The target is Csx16, a CRISPR-associated protein from Piscirickettsiaceae; the chain shown may be only one domain of it. CRISPR systems defend prokaryotes against foreign genetic material.

Target sequence: MSTLLVTRHVGTIDWLERQGFRVEKVLQHLDIDSVLTGDKVVGNLPIQLAAEVCEKGGRYFHLEVAVPFEYRGKELSAELLDEFNAQISEFKITRVVDGA

The binder is a nanobody, a single antibody domain that makes contact through three loops, CDR1 to CDR3. Residues in both chains are numbered sequentially along the sequences shown.

Starting nanobody: EVQLVESGGGLVRAGGSLRLSCAASLRGFSFNRYTVGWFRQDPGKEREFVAAILVILGFTSYPDSVKGRFTISKDNARNAVYLQMNNLKPEDTAVYYCAVAKIGSRKEEDYDYWGQGTQVTVSS

Co-folded model of the target and the binder:
């Protein structure tokens, strides 16, 4: 059972580490085949990939942040993540199967 | 404003155990949006960091002085945070406070809301 942080942003890593927490597994891209039952996956995955995490028995946690227009496309520091009220929420995502 | 209430303090012999509890008084308050920290204080000294939990992820942090003896945890059913203190020593005697922050650290100034404290006394 592992916690996988999927991010390309140093600010997200810094944000967690400021709280005294060690971040040991950081990935830029998730290899879905590496997700095991009980793993926690934290990030901003495309919805279909997040659904696959859940299908494999993993838990998906989404980093929510309201990014002002002038900051879109820019890397966010830990301080800006706090200023923009970054939050982590767990989602259970299931693909609806046609005809079910 | 959230108000935090600590409980579970008391007098215990060295080597014993106590379980401290932190609960919130505000209806609808959820620890899931916060880091919860425990600090302790001797009279006339600065508050000392004891433990923290980033509640939603379950990540914990401890200083070396308590690591392996103290465990911070969350009870989802009761919306409470606990500090289990085992193998207590006289130097653990202090007033213990719980506190919350959106982004916490080992520093007391990063915490926004504090409880009133509960006394823990460890006798020889």
């Amino acid at each position: 059972m592992s916690t996988l942080l999927v991010t390309r942003h140093v600010g997200t890593i810094d944000w967690l580490e400021r709280q005294g927490f060690r971040v040991e597994k950081v990935l830029q891209h998730l290899d879905i085949d590496s997700v095991l039952t009980g793993d926690k996956v934290v990030g901003n995955l495309p919805i279909q990939l997040a659904a696959e995490v859940c299908e494999k028995g993993g838990r998906y946690f989404h980093l929510e942040v309201a990014v002002p227009f002038e900051y879109r496309g820019k890397e966010l520091s830990a301080e800006l993540l706090d200023e923009f009220n970054a939050q982590i929420s767990e989602f259970k995502i299931t693909r609806v199967v046609d005809g079910a | 404003e959230v108000q935090l209430v600590e409980s579970g303090g008391g007098l215990v012999r060295a080597g014993g155990s106590l379980r401290l509890s932190c609960a919130a008084s505000l209806r609808g308050f959820s620890f899931n949006r916060y880091t919860v920290g425990w600090f302790r204080q001797d009279p006339g000294k600065e508050r000392e960091f004891v433990a923290a939990i980033l509640v939603i992820l379950g990540f914990t942090s401890y200083p070396d002085s308590v690591k392996g003896r103290f465990t911070i945890s969350k009870d989802n059913a009761r919306n409470a945070v606990y500090l289990q203190m085992n193998n207590l020593k006289p130097e653990d005697t202090a007033v213990y406070y719980c506190a919350v922050a959106k982004i916490g650290s080992r520093k007391e100034e990063d915490y926004d809301y504090w409880g009133q404290g509960t006394q823990v006394t460890v006798s020889s």

The site on Csx16 combines greasy and polar surface. Phe21 sits in a loop with Gly20, Arg22 and Val23, close to Leu16 and Gln19 on a helix. Strand residues Val42, Phe61 and Ile88 form a second hydrophobic area, with Lys40 nearby, and Asp82 adds a negative charge.

In the starting model, CDR2 covers much of this surface. Binder Leu54, Phe59 and Ser61 meet target Phe21, while binder Ile56 and Leu57 pack on Phe61 and Ile88. CDR1 contributes Arg33 and Thr35, which hydrogen-bond to target Gln87 and Gln19. CDR3 adds Lys102, Ile103 and Gly104, which reach Asn85, Trp15, Gln19 and Asp82.

Nothing here is measured: the structures are predicted by a model, and each effect is inferred by comparing how that model rates the interfaces. Each mutant is compared with the incumbent, the best design so far.

### Mutant 1: L54M

This mutation changes CDR2 residue Leu54, which packs on target Phe21. The mutant comes out ahead in the prediction and becomes the incumbent. Met54 keeps the Phe21 contact and adds Leu16, although binder Ile103 loses its packing on Asp82. The longer, flexible methionine probably covers more of the greasy surface.

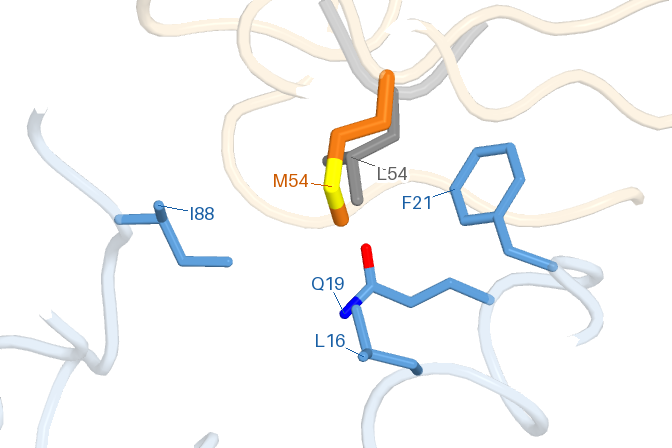
Close-up of L54M, with the old side chain gray, the new one orange and target residues Leu16, Gln19, Phe21 and Ile88 blue. The close-ups each come from a single predicted structure, whose polar contacts are dashed; a bond that most other predictions lack is treated as absent in the text.

### Mutant 2: M54I/I56V/L57F

Three CDR2 residues change together. Met54 packs on target Leu16 and Phe21, and Ile56 on Phe61 and Ile88. Leu57 packs on Val42, Phe61 and Ile88, and its backbone hydrogen-bonds to Lys40. The mutant ranks far lower, and the incumbent stays. The model no longer places the binder with confidence, so there are no new contacts to read. All three replacements are hydrophobic, which suggests that side-chain shape matters here as well as greasiness, but the mutations cannot be separated.

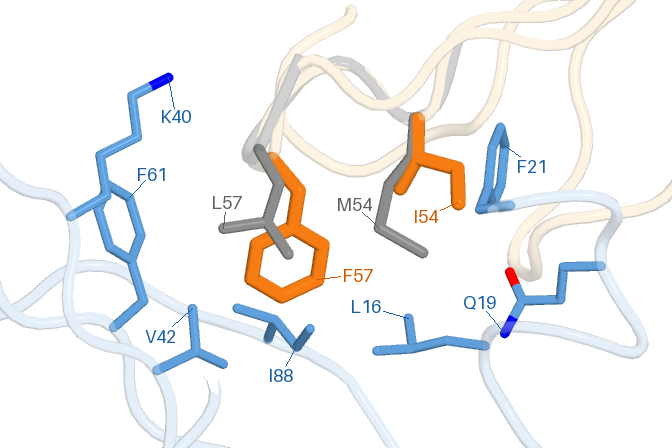
Close-up of L57F and M54I laid onto the earlier design's pose, near target Phe21, Val42, Phe61 and Ile88.

### Mutant 3: L57K/G104T

Leu57 is changed again, this time to a charged residue, along with Gly104 in CDR3. Leu57 has the contacts described above; Gly104 only brushes target Gln19. The calculation strongly disfavors the pair, so the incumbent is kept. Once more the predicted placement is unreliable. A lysine charge is likely to be poorly suited to the hydrophobic surface around Phe61 and Ile88, though G104T may share the blame.

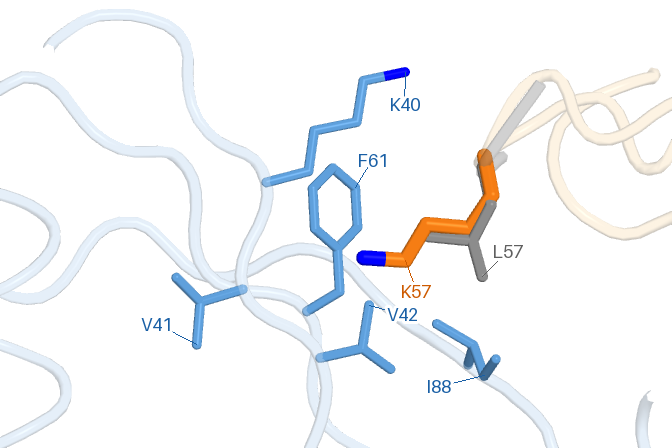
Close-up of L57K laid onto the earlier design's pose, with target Lys40, Val41, Val42, Phe61 and Ile88.

### Mutant 4: L57D/K102T/G104A

Here Leu57 becomes acidic, and two CDR3 residues change with it: Lys102, which has no steady target contact in the incumbent, and Gly104, still only lightly touching Gln19. The mutant is predicted to impair binding severely, and the incumbent remains. No trustworthy interface is modelled. Lys40 lies close by, yet any attraction to Asp57 does not rescue the combination, perhaps because a charge is costly against greasy neighbors.

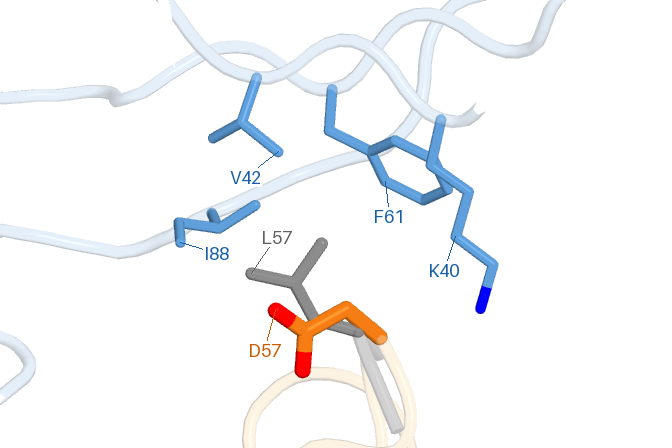
Close-up of L57D laid onto the earlier design's pose, with target Lys40, Val42, Phe61 and Ile88.

### Mutant 5: I56F/S105Y

CDR2 residue Ile56 packs on target Phe61 and Ile88, while CDR3 residue Ser105 lies loosely near Arg18 and Gln19. Both become larger and aromatic. The mutant falls far behind in the prediction, leaving the incumbent unchanged. The binder's position becomes uncertain, so the contacts cannot show which mutation matters. Added bulk is a plausible cause at either position.

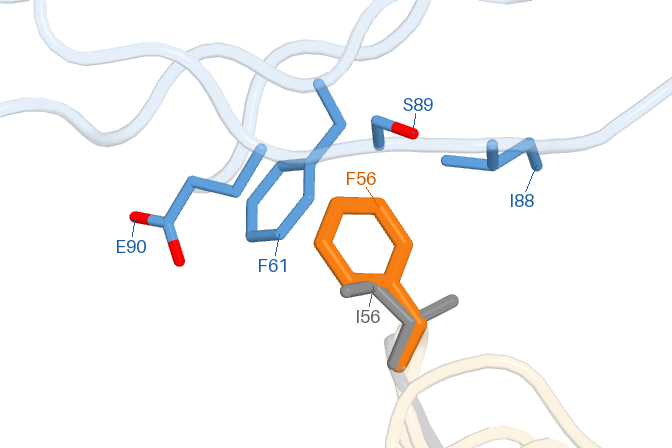
Close-up of I56F laid onto the earlier design's pose, with target Phe61, Ile88, Ser89 and Glu90.

### Mutant 6: T35V/F59L

In the incumbent, CDR1 residue Thr35 makes only light contact with target Gln19 and Phe21, and CDR2 residue Phe59 packs on Thr3, Leu16 and Phe21. The mutant ranks higher and becomes the incumbent. Val35 now packs on Phe21, as does the smaller Leu59, which gives up Thr3 and Leu16. Elsewhere, Ile103 regains Asp82 and the backbone of Gly104 hydrogen-bonds to Gln19. Valine's nonpolar side chain probably suits Phe21 better than threonine's, but the gain belongs to the pair.

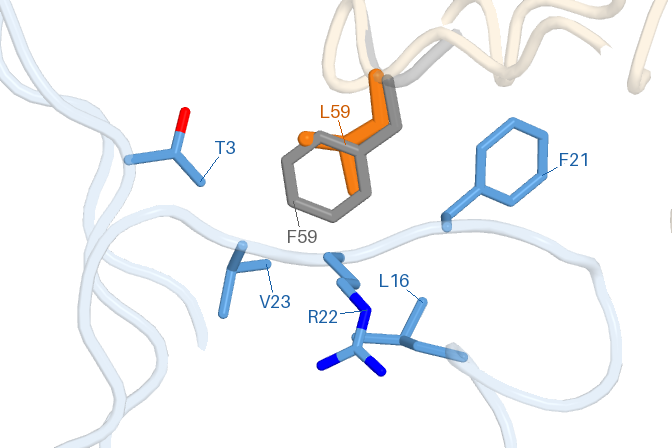
Close-up of F59L, with target Thr3, Leu16, Phe21, Arg22 and Val23.

### Mutant 7: T60D

Thr60, in CDR2, only grazes target Gly20 and Phe21. Replacing it with aspartate leaves the mutant level with the incumbent, which is retained. Asp60 keeps a light contact with Phe21 alone. With so little contact before or after, the side chain probably contributes little.

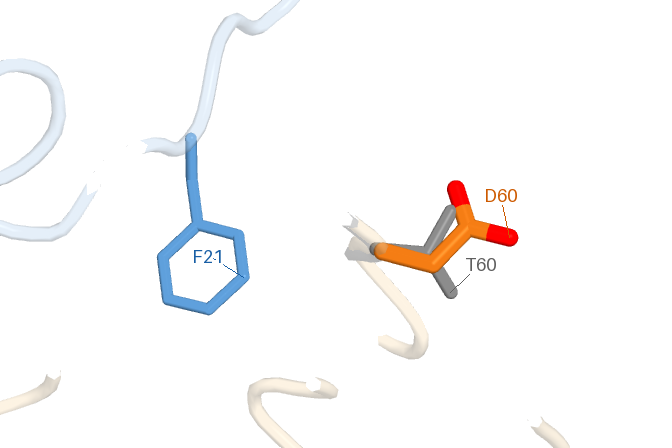
Close-up of T60D, with target Phe21.

### Mutant 8: A52F/L57V/T60L

Three CDR2 positions change. Ala52 packs on target Phe21, Leu57 holds its place against Val42, Phe61 and Ile88 with its backbone bonded to Lys40, and Thr60 touches Gly20 and Phe21 lightly. The mutant is strongly disfavored by the calculation, and the incumbent stays. The predicted pose is not dependable. Ala52 may have little room for a large ring, and valine is smaller than leucine at position 57; the result does not tell these possibilities apart.

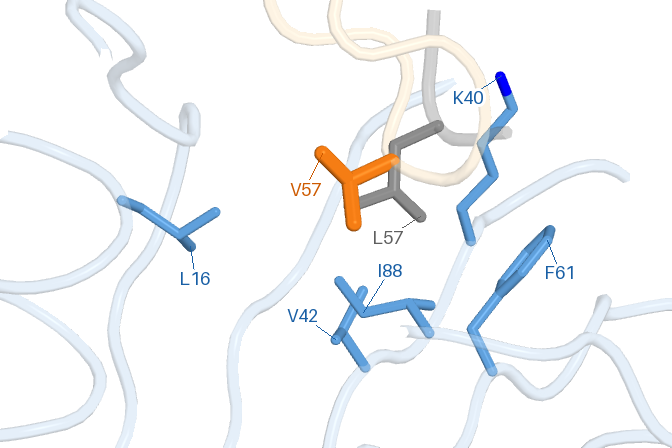
Close-up of L57V laid onto the earlier design's pose, with target Leu16, Lys40, Val42, Phe61 and Ile88.

### Mutant 9: M54D/L59W/S61L

These CDR2 mutations all fall near target Phe21. Met54 packs on it and on Leu16, Leu59 packs on it too, and Ser61 adds a side-chain hydrogen bond to the backbone of Gly20. The mutant comes out far behind in the prediction, so the incumbent holds. No interface can be read with confidence. M54D puts a charge beside greasy residues and S61L removes a hydroxyl group; either could hurt, as could the bulk of Trp59.

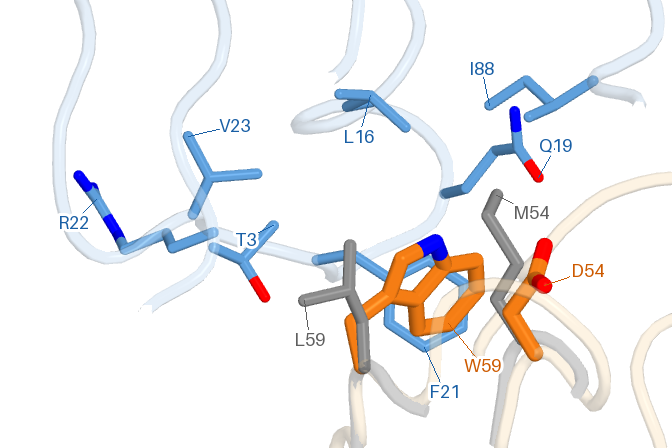
Close-up of L59W and M54D laid onto the earlier design's pose, with target Leu16, Phe21, Val23 and Ile88 among the residues drawn.

### Mutant 10: I103R/S105G/R106Y

All three mutations are in CDR3. Ile103 packs on target Gln19 and Asp82, Ser105 barely reaches Gln19, and Arg106 has no steady contact. The mutant is predicted to improve binding and becomes the incumbent. Arg103 forms a salt bridge with Asp82, Tyr106 packs on Gly20, and Gly105 still touches Gln19 only lightly. Ser61 also gains packing on Gly20. The pairing of opposite charges at Asp82 is the clearest likely benefit, though the three mutations are not tested apart.

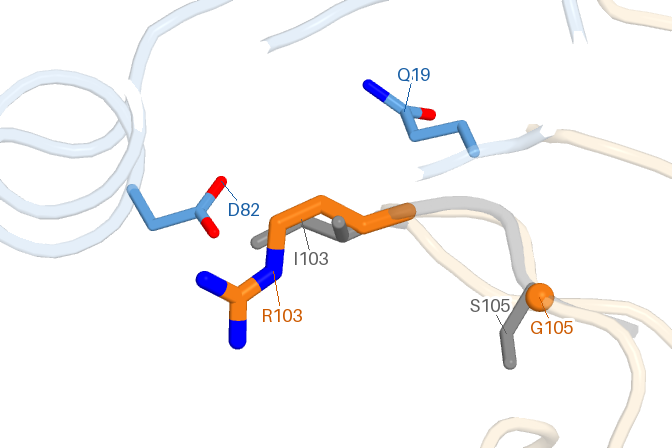
Close-up of I103R and S105G, with target Gln19 and Asp82.

### Mutant 11: A52V/L57F/L59V

This mutant returns to CDR2. Ala52 packs on target Phe21, Leu59 on Phe21 and Val23, and Leu57 on Val42, Phe61 and Ile88, with its backbone hydrogen bond to Lys40. The outcome is a large drop in predicted rank, and the incumbent is unchanged. The modelled placement again lacks confidence. Every replacement is hydrophobic, so lost greasiness is an unlikely explanation; altered size is a better guess.

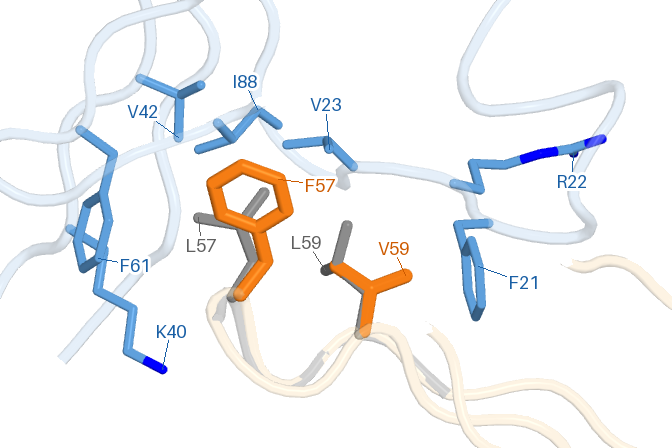
Close-up of L57F and L59V laid onto the earlier design's pose, with target Phe21, Val23, Val42, Phe61 and Ile88 among the residues drawn.

### Mutant 12: V35A/M54L/Y106F

One residue changes in each CDR. Val35 packs on target Phe21, Met54 on Leu16 and Phe21, and Tyr106 on Gly20. The mutant ranks lower, though not drastically so, and the incumbent stays. Ala35 loses steady contact, Leu54 keeps Phe21 but not Leu16, and Phe106 still packs on Gly20. Smaller side chains at positions 35 and 54 probably cover less of the hydrophobic surface.

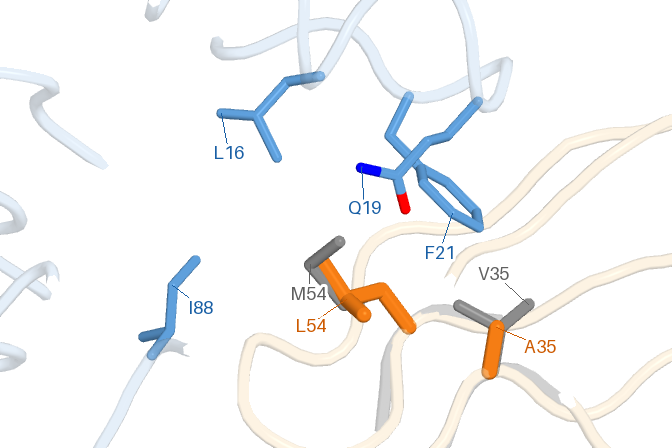
Close-up of M54L and V35A, with target Leu16, Gln19, Phe21 and Ile88.

### Mutant 13: I56T/R103D/Y106F

Ile56 packs on target Phe61 and Ile88, Arg103 forms its salt bridge with Asp82, and Tyr106 packs on Gly20. Changing all three is predicted to impair binding severely; the incumbent is kept. The binder has no reliable modelled position. R103D sets one negative charge near another, which likely causes repulsion, while I56T brings a more polar side chain to a greasy area. Their shares of the loss remain unknown.

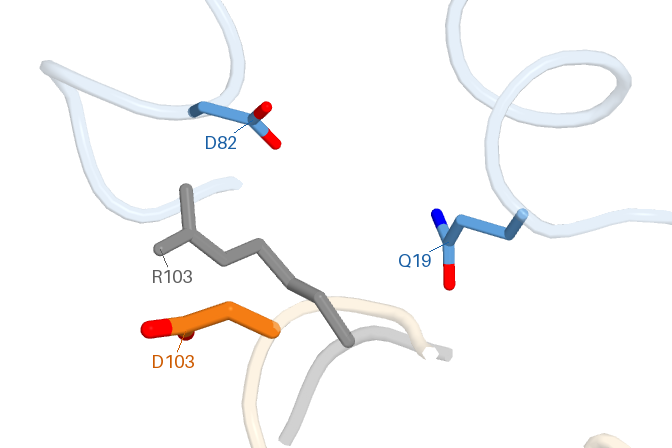
Close-up of R103D laid onto the earlier design's pose, with target Gln19 and Asp82.

### Mutant 14: L57W/G104F/G105S

Leu57 packs on target Val42, Phe61 and Ile88 while its backbone bonds to Lys40. In CDR3, the backbone of Gly104 hydrogen-bonds to Gln19, which Gly105 touches lightly. The mutant ranks far below the incumbent, which remains in place. Its interface is not confidently predicted. Both Trp57 and Phe104 are much larger than the residues they replace, so crowding is a reasonable suspicion at either position.

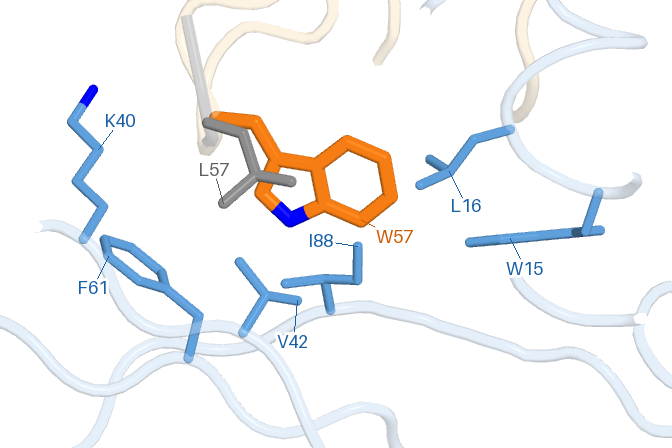
Close-up of L57W laid onto the earlier design's pose, with target Trp15, Leu16, Lys40, Val42, Phe61 and Ile88.

### Mutant 15: S61F

This single mutation tests Ser61, whose side chain hydrogen-bonds to the backbone of target Gly20 and which packs on Gly20 and Phe21. It comes out behind in the prediction, and the incumbent stays. Phe61 of the binder still packs on both target residues, but the hydrogen bond is gone. A phenylalanine side chain cannot replace the one serine's hydroxyl makes, which probably explains the loss.

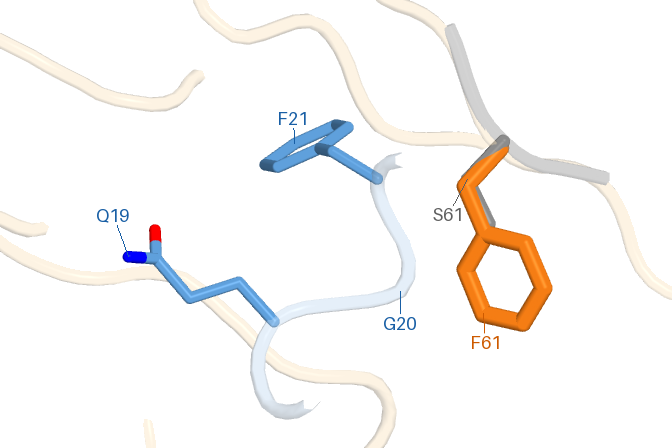
Close-up of S61F, with target Gln19, Gly20 and Phe21.

### Mutant 16: F29S/G58D

CDR1 residue Phe29 has no steady target contact, and CDR2 residue Gly58 only skims target Lys40. The calculation finds no meaningful difference for this mutant, and the incumbent is retained. Ser29 also lacks a steady contact, and Asp58 stays in light touch with Lys40. Opposite charges alone do not appear to create a firm interaction here.

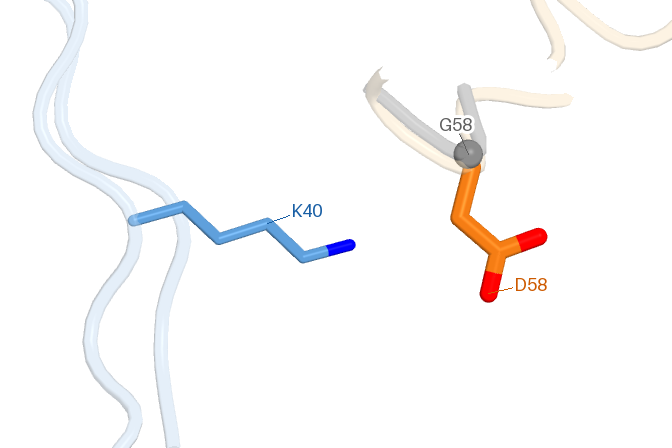
Close-up of G58D, with target Lys40.

### Overall best and what the target wants

The best design is mutant 10, which carries T35V/L54M/F59L/I103R/S105G/R106Y relative to the start. It ranks far higher than the starting nanobody, with moderate confidence in its modelled interface.

Final sequence: EVQLVESGGGLVRAGGSLRLSCAASLRGFSFNRYVVGWFRQDPGKEREFVAAIMVILGLTSYPDSVKGRFTISKDNARNAVYLQMNNLKPEDTAVYYCAVAKRGGYKEEDYDYWGQGTQVTVSS

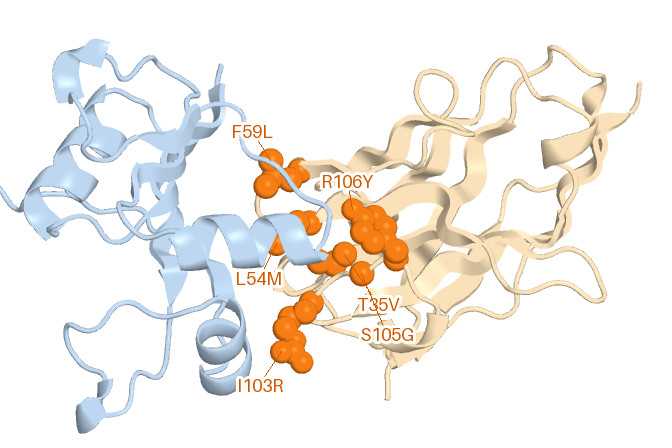
The whole final complex, with the target pale blue, the binder pale orange and the side chains that differ from the start as orange spheres.

The predictions favor a binder that covers target Phe21 with fitted, nonpolar side chains. Met54 has the firmest support, since L54M is favored on its own and also reaches Leu16. Val35 and Leu59 are favored as a pair. Ala52 also packs on Phe21, and both mutants that enlarge it fail, though always alongside other changes.

Against target Val42, Phe61 and Ile88, the predictions favor keeping Leu57 and Ile56. Every mutant that changes either one ranks far lower, whether the replacement is larger, smaller, polar or charged. None tests these positions alone, so their importance is likely rather than proven.

Near Gly20, a small side chain that can hydrogen-bond is preferred: S61F loses ground by itself. Near Asp82, a positive charge looks suitable and a negative one risky, though both I103R and R103D come with other mutations. Tyr106 adds packing on Gly20, and Gly104 is best left small until it is tested alone. Position 60 tolerates aspartate, and the F29S/G58D pair is neutral, so these edge positions offer freedom but little predicted gain.

The main things to avoid are charge against the greasy surface, unneeded bulk in CDR2, and the loss of Ser61's hydrogen bond.